User: The target is a carrier domain-containing protein from Acidithiobacillus ferrivorans.

Target sequence: MSIPEDLRTTVLTSVANFLGGNPAAIKPESNLEEDLQLDSTDIVDIFVDLEKKLKISLTGVKFADLKTVNGLIEAVAARMPELLA

Starting nanobody, numbered sequentially: QVQLQESGGGLEQPGGSLRLSCATSGVDDDNTYFGWYRQAPGKQRELVATFFRGEVLIYADFVEGRFTISRDNAKNTVYLQMNGLRPEDTAVYYCHAIVVDDPRDRLYNYWGQGTQVTVSS

In silico complex, binder last:
């Protein structure tokens, strides 16, 4: 049931990098577009970065699931075969 | 040099169809994500679809099954098949690519010039 802290940290770091280094302002409930000012291009870039760094496929993710930081973390966690095994 | 050139836009009636094309060059499909975005007057550019290595990554919610992204590797062309067009689909549509540069740990974004789609009300 638990998502590893290393995974959470990896996702938060990727988001923070696109924000220009303000990781302390990132909360689990933060809305990627409304609160963090990330447009859909930024969100796709973060997604690609995570696929590359974590060596996973995020194929088939629904954009509605990517509204918040928690949503992004959960989408990644659901596609980590090592975590699910 | 990565180059993206859109074509196929035009004027359509509600319920009509269009197929947009994006000629691509200077890319390797193994490290390139393709996509379509759109921008209506006075609105932010928004994702329509993203595609990587033969599979769709994301369709935007507003697509509602009406649009299909695809790529013909032999023709180096990305397509957006648009069916069931509505007046709110009126926008400039942009071809987009993200090239992954693993040695430099960087993502590079490339954009086409855009093609206008107009759906009469």
């Amino acid at each position: 049931m638990s998502i590893p802290e290393d995974l959470r940290t990896t996702v938060l770091t990727s988001v923070a990098n696109f924000l220009g280094g303000n990781p302390a302002a990132i909360k689990p409930e933060s809305n990627l577009e409304e609160d963090l000012q990330l447009d859909s291009t930024d969100i796709v870039d973060i997604f690609v970065d995570l696929e590359k760094k974590l060596k996973i496929s995020l194929t088939g993710v629904k954009f509605a699931d990517l509204k918040t930081v928690n949503g992004l973390i959960e989408a990644v966690a659901a596609r980590m075969p090592e975590l699910l095994a | 040099q990565v180059q993206l050139q859109e074509s196929g836009g035009g004027l359509e009636q509600p319920g009509g169809s269009l197929r947009l094309s994006c000629a691509t060059s200077g890319v390797d499909d193994d490290n390139t994500y393709f996509g379509w975005y759109r921008q209506a007057p006075g609105k932010q550019r928004e994702l329509v679809a993203t595609f990587f290595r033969g599979e769709v990554l994301i369709y935007a919610d507003f697509v509602e099954g009406r649009f299909t992204i695809s790529r013909d590797n032999a023709k180096n062309t990305v397509y957006l098949q648009m069916n069931g067009l509505r007046p709110e689909d009126t926008a400039v549509y942009y071809c987009h690519a993200i090239v992954v540069d693993d040695p430099r740990d960087r993502l590079y974004n490339y954009w086409g010039q855009g093609t206008q789609v107009t759906v009469s009300s």

Every structure and binding outcome here is computed, not measured.

With F52M and V56S, does the binder still hold onto the target as well?

Model: Yes, about as well in the prediction. In binder CDR2, Phe52 grazes target Glu51, while Met52 grazes target Phe47. Shrinking Val56 to serine gives up faint contact with target Thr59 and Gly60. Neither original side chain seems to contribute much. The starting design remains the current lead.

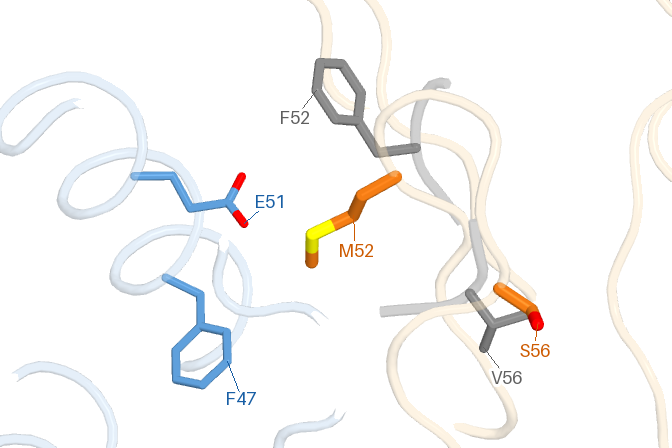
V56S and F52M near target Phe47 and Glu51, with old side chains gray, new ones orange and target residues blue. Only one of the repeated predictions is pictured each time, with dashes for its possible hydrogen bonds; the text counts only contacts that most of the models share.

User: Estimate whether Y33K with D102E improves, impairs or maintains binding.

Model: It likely impairs binding severely. Binder Tyr33, in CDR1, rests against target Val48 and hydrogen-bonds to Glu51, while Asp102, in CDR3, lies against target Lys52. The variant cannot be placed reliably, so its contacts are unknown and neither change can be singled out.

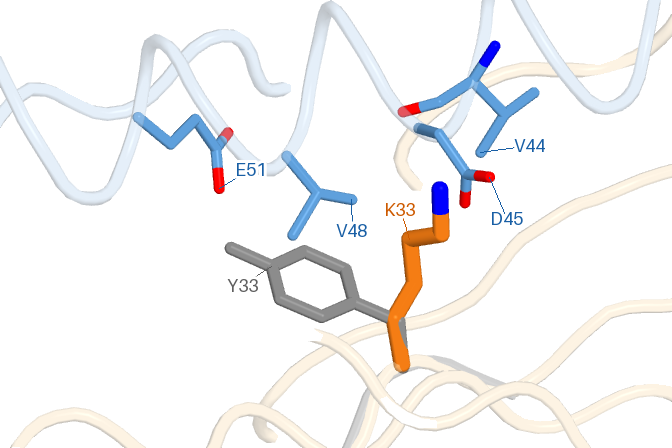
Y33K laid onto the earlier pose, beside target Val44, Asp45, Val48 and Glu51.

User: Is L57N with I58F expected to enhance or reduce affinity?

Model: It is expected to do neither. Binder Asn57 meets target Phe47, giving up leucine's contact with Thr59 and backbone bond to Gly60. Binder Phe58 keeps target Phe47 and Phe63 but trades Val61 for Leu66. Gains and losses may cancel, and the current lead stays.

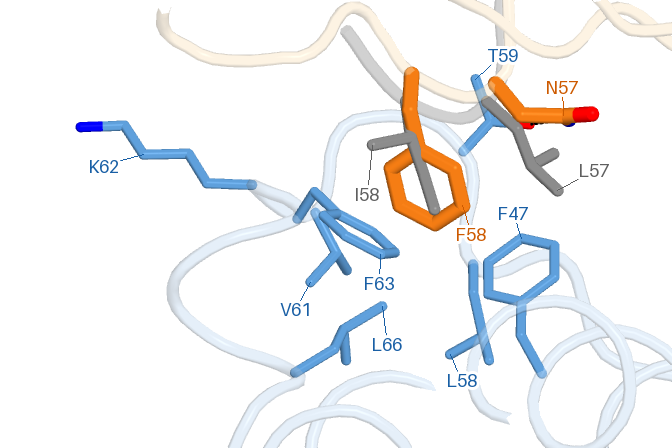
I58F and L57N among target residues including Phe47, Thr59, Phe63 and Leu66.

User: Suppose the next step introduces F52R and N109D. What happens to binding?

Model: Predicted binding increases, and this becomes the current lead. Where phenylalanine only brushed target Glu51, binder Arg52 forms a salt bridge with it and hydrogen-bonds to target Ser57. In CDR3, Asp109 replaces a hydrogen bond to target Asp45 with a nearby like charge. Arginine looks the likelier benefit, but this step does not separate the two.

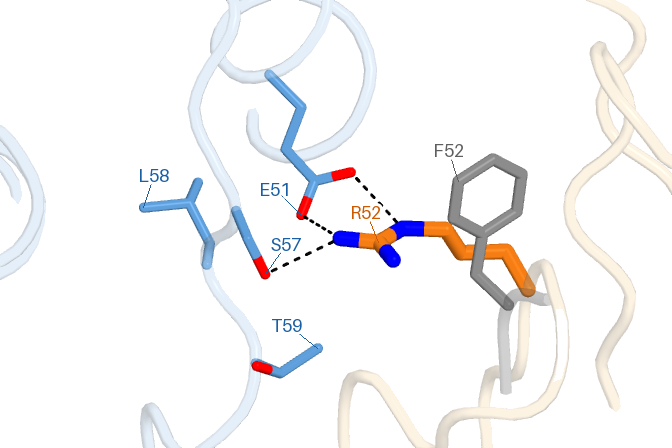
F52R beside target Glu51, Ser57, Leu58 and Thr59.

User: Does Y33T retain, exceed or fall short of the current lead's binding?

Model: It is predicted to fall short. Threonine still touches target Val48 but loses tyrosine's packing and hydrogen bond with Glu51. Binder Arg52 also loses its bond to target Ser57. Gains elsewhere do not compensate, suggesting that the long aromatic side chain's reach matters.

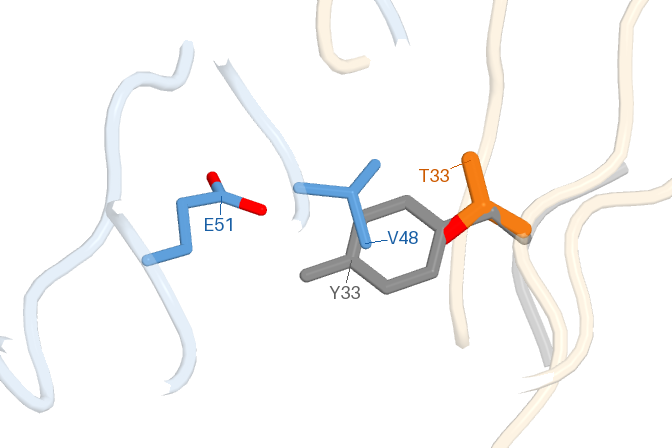
Y33T beside target Val48 and Glu51.

User: Does the I58L variant hold on as well as before?

Model: Yes, and even better in the model, so it becomes the current lead. Both isomers sit against target Phe47 and Phe63, but binder framework residue Asp61 now touches target Ala64 and hydrogen-bonds to its backbone. Moving the side chain's branch point may let this stretch settle more snugly.

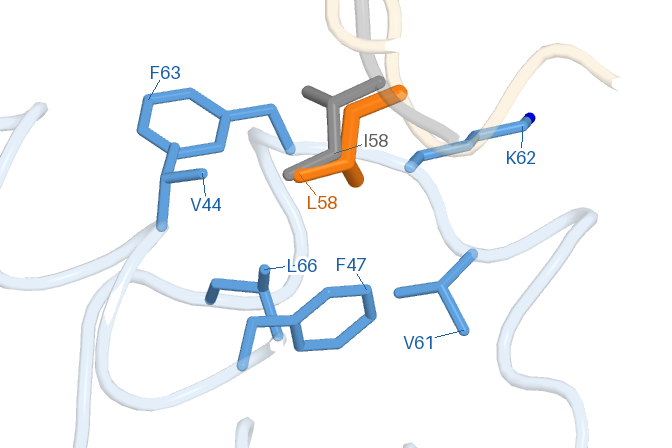
I58L among target residues including Val44, Phe47, Phe63 and Leu66.

User: Would D105G improve, impair or maintain binding?

Model: It likely maintains it. Binder Asp105, in CDR3, pairs with target Lys53 but also sits near the negative Asp49, which glycine merely brushes. Removing an attraction and a repulsion together may even out. The current lead keeps aspartate.

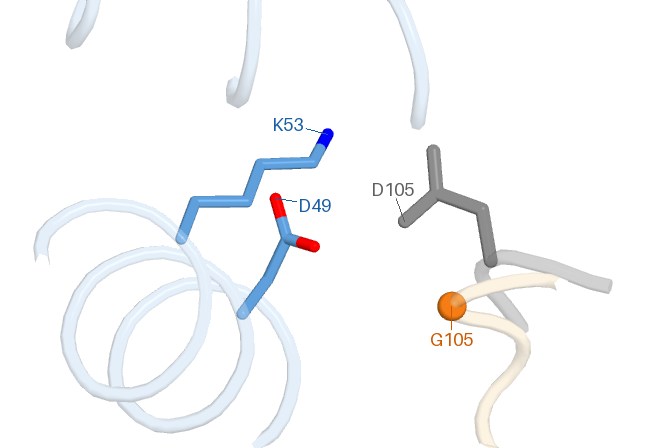
D105G beside target Asp49 and Lys53.

User: Should R52M with D109K enhance or reduce affinity?

Model: It is expected to reduce it sharply. Binder Met52 loses arginine's links to target Glu51 and Ser57. Lys109 gains a salt bridge to target Asp45, but other CDR3 contacts with target Lys53 and Asp49 disappear. The new charge pair apparently cannot cover those losses.

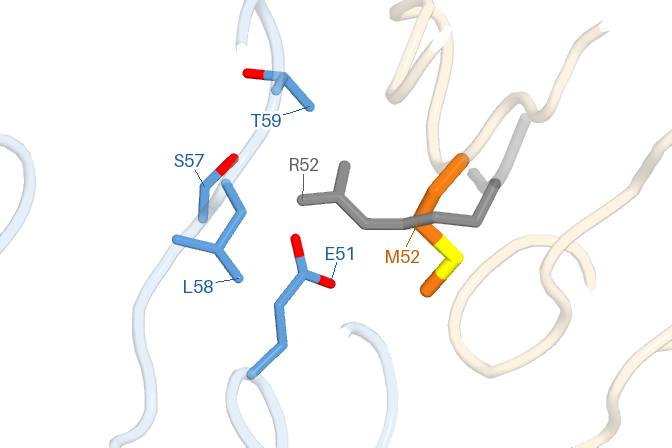
R52M beside target Glu51, Ser57, Leu58 and Thr59.

User: What happens to binding if Y33F and R52I go in?

Model: Predicted binding drops steeply, and no dependable arrangement of the complex emerges. Phenylalanine lacks the hydroxyl of binder Tyr33, and isoleucine lacks the charge of Arg52. Target Glu51 would thus lose both polar partners, a plausible cause.

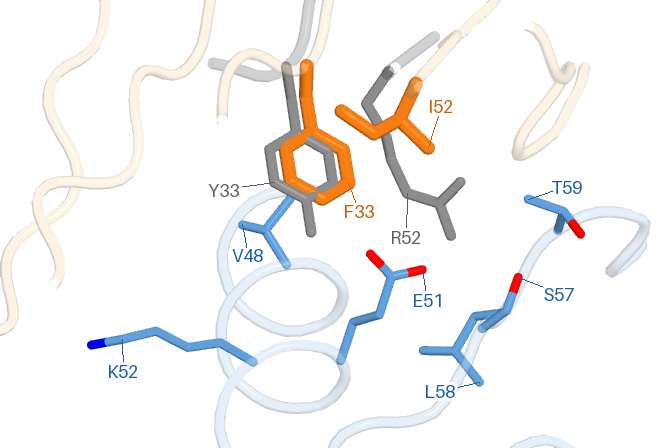
Y33F and R52I near target residues including Val48, Glu51, Lys52 and Ser57.

User: Determine whether T50I with D109R retains, exceeds or falls short of the current lead's binding.

Model: It falls short in the prediction. Binder position 50, in CDR2, only skims target Val44 either way. Arg109 turns the like-charge pairing with target Asp45 into a salt bridge, yet binder Leu107 loses contact with target Asp45 and Asp49. The longer side chain may disturb its neighbor's packing.

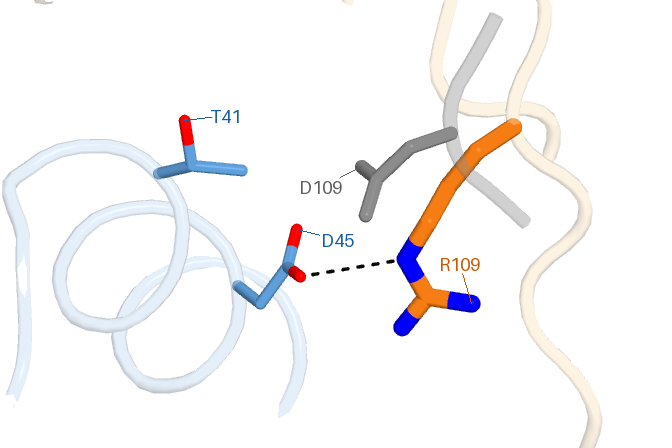
D109R beside target Thr41 and Asp45.

User: With Y33G and L57F, does the binder hold on as well?

Model: No, its modelled hold is far weaker. Glycine removes binder Tyr33's contacts with target Val48, Glu51 and Lys52. Binder Phe57 keeps leucine's contacts, reaches target Glu51 and adds a backbone bond to Gly60. Given Y33T, the missing tyrosine is the likelier cause.

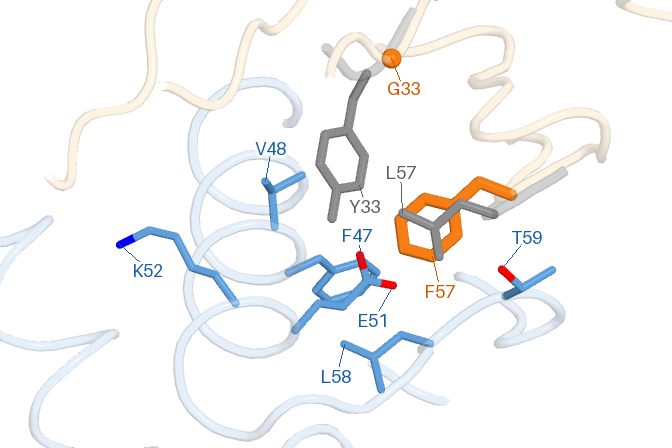
L57F and Y33G near target residues including Phe47, Val48, Glu51 and Thr59.

User: What is your estimate for R52Y with E55T?

Model: It likely impairs binding. Binder Tyr52 hydrogen-bonds to target Lys52 but gives up arginine's bonds to Glu51 and Ser57. Binder position 55, in CDR2, lies against target Thr59 with either residue. A neutral hydrogen bond may be a poor substitute for the salt bridge.

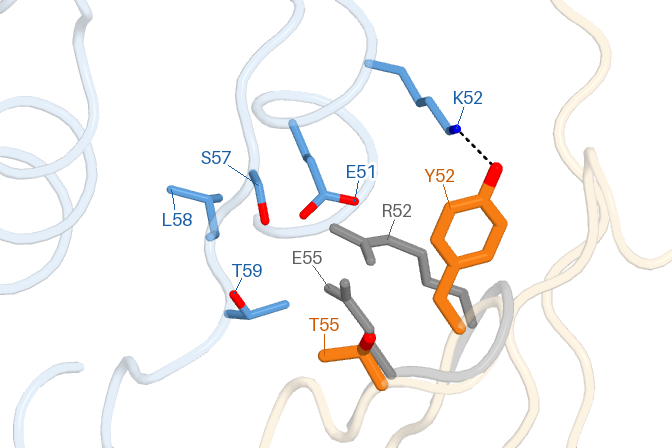
R52Y and E55T near target residues including Glu51, Lys52, Ser57 and Thr59.

User: Is E55T with D109Y expected to enhance or reduce affinity?

Model: A large reduction is expected. In the current lead, binder Glu55 touches target Thr59 and binder Asp109 sits near target Asp45. The variant has no trustworthy placement, so contacts cannot explain the drop.

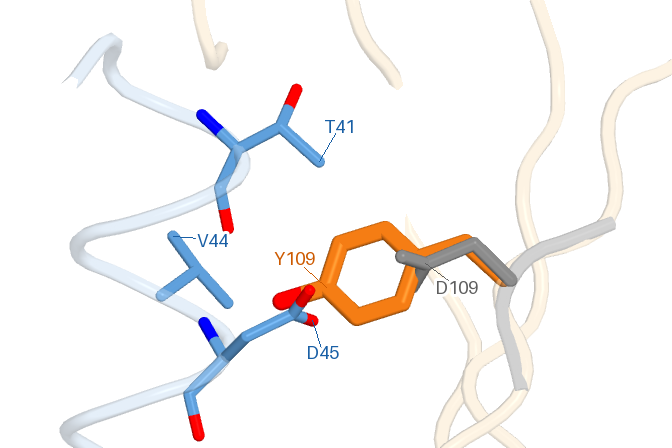
D109Y laid onto the earlier pose, beside target Thr41, Val44 and Asp45.

User: Suppose V56N and D109H are introduced. What happens?

Model: Computed binding decreases greatly. Binder Asn56, like valine, hardly touches the target. His109 replaces the like charge near target Asp45 with packing and a hydrogen bond. That looks favorable, so the contacts leave this result unexplained.

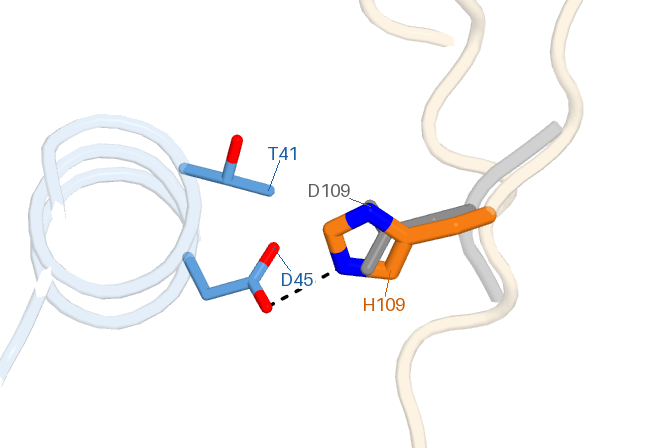
D109H beside target Thr41 and Asp45.

User: Does V56L with V100D retain, exceed or fall short of the current lead's binding?

Model: It is predicted to exceed it, and becomes the current lead. In CDR3, Asp100 keeps valine's contact with target Lys52 and adds a salt bridge. Where binder Val56 only brushed target Thr59, Leu56 bonds backbone to backbone with target Gly60. Binder Leu57 does likewise with target Gly60 and Val61, though it sheds some packing, and binder Arg52 loses target Ser57. Charge matching, backbone pairing or both could account for the gain.

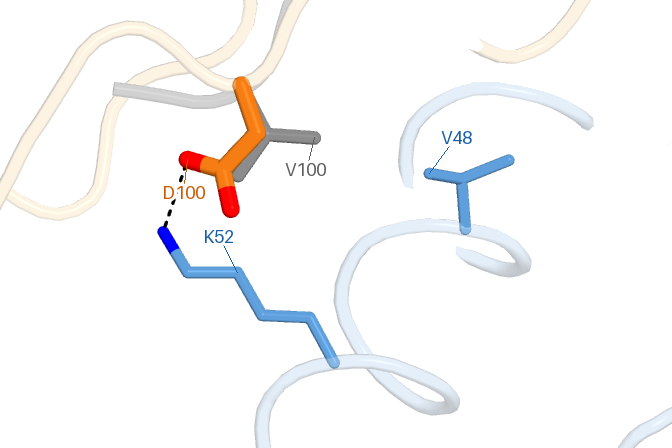
V100D beside target Val48 and Lys52.

User: Does the I98R variant hold on as well as before?

Model: No, it is predicted to hold less well. Binder Ile98, in CDR3, rests on target Val48, whereas arginine forms a salt bridge with target Asp45. Binder Tyr37 and Leu107 also lose contact with target Thr41 and Asp49, respectively. Compact hydrophobic packing seems worth more here than the charge pair.

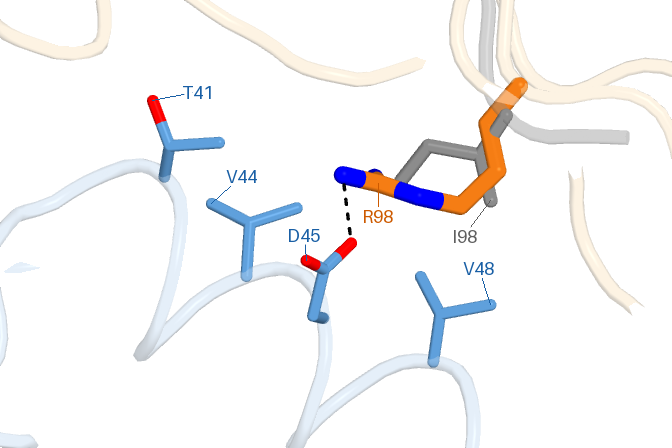
I98R beside target Thr41, Val44, Asp45 and Val48.

User: Estimate whether P103D improves, impairs or maintains binding.

Model: It likely maintains it. Neither proline nor aspartate at this CDR3 position makes lasting contact with the target, which probably explains the indifference. The change is not carried forward.

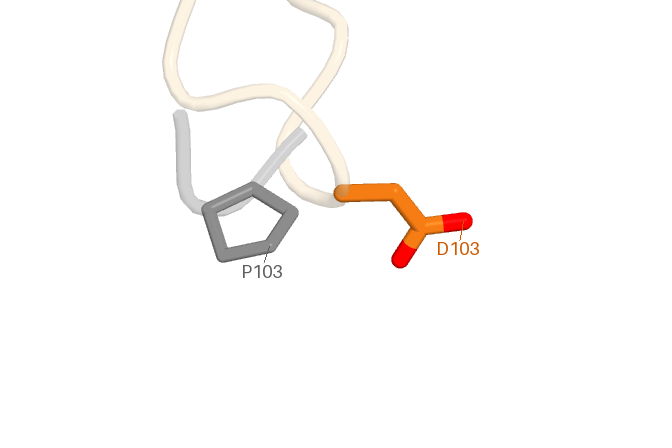
P103D, with no target residue close enough to be drawn.

User: Which design is best overall, and what does this target want?

Model: The best carries F52R, V56L, I58L, V100D and N109D. Its predicted binding is far better than the starting design's, with moderate confidence in the interface.

Final sequence: QVQLQESGGGLEQPGGSLRLSCATSGVDDDNTYFGWYRQAPGKQRELVATFRRGELLLYADFVEGRFTISRDNAKNTVYLQMNGLRPEDTAVYYCHAIVDDDPRDRLYDYWGQGTQVTVSS

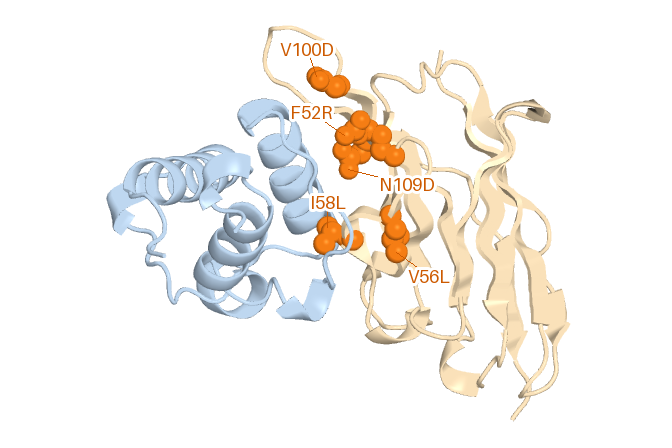
The final complex, with the target pale blue, the binder pale orange and side chains that differ from the start as orange spheres.

The predictions favor tyrosine at binder position 33 and arginine at 52, both engaging target Glu51. They favor leucine at 58 against the target's hydrophobic patch of Val44, Phe47, Val61 and Leu66. Binder Leu56, whose backbone pairs with target Gly60, and Asp100, facing target Lys52, are supported only together. Binder Ile98 and Leu107 cover target Val48, while framework Tyr37, Leu47 and Trp111 supply packing that no step tests directly.

The predictions argue against shrinking binder Tyr33, removing Arg52's charge, or chasing target Asp45 at the expense of packing. Aspartate is the safer choice at binder position 109 despite its like charge: every larger replacement fares worse, although each comes with a second change.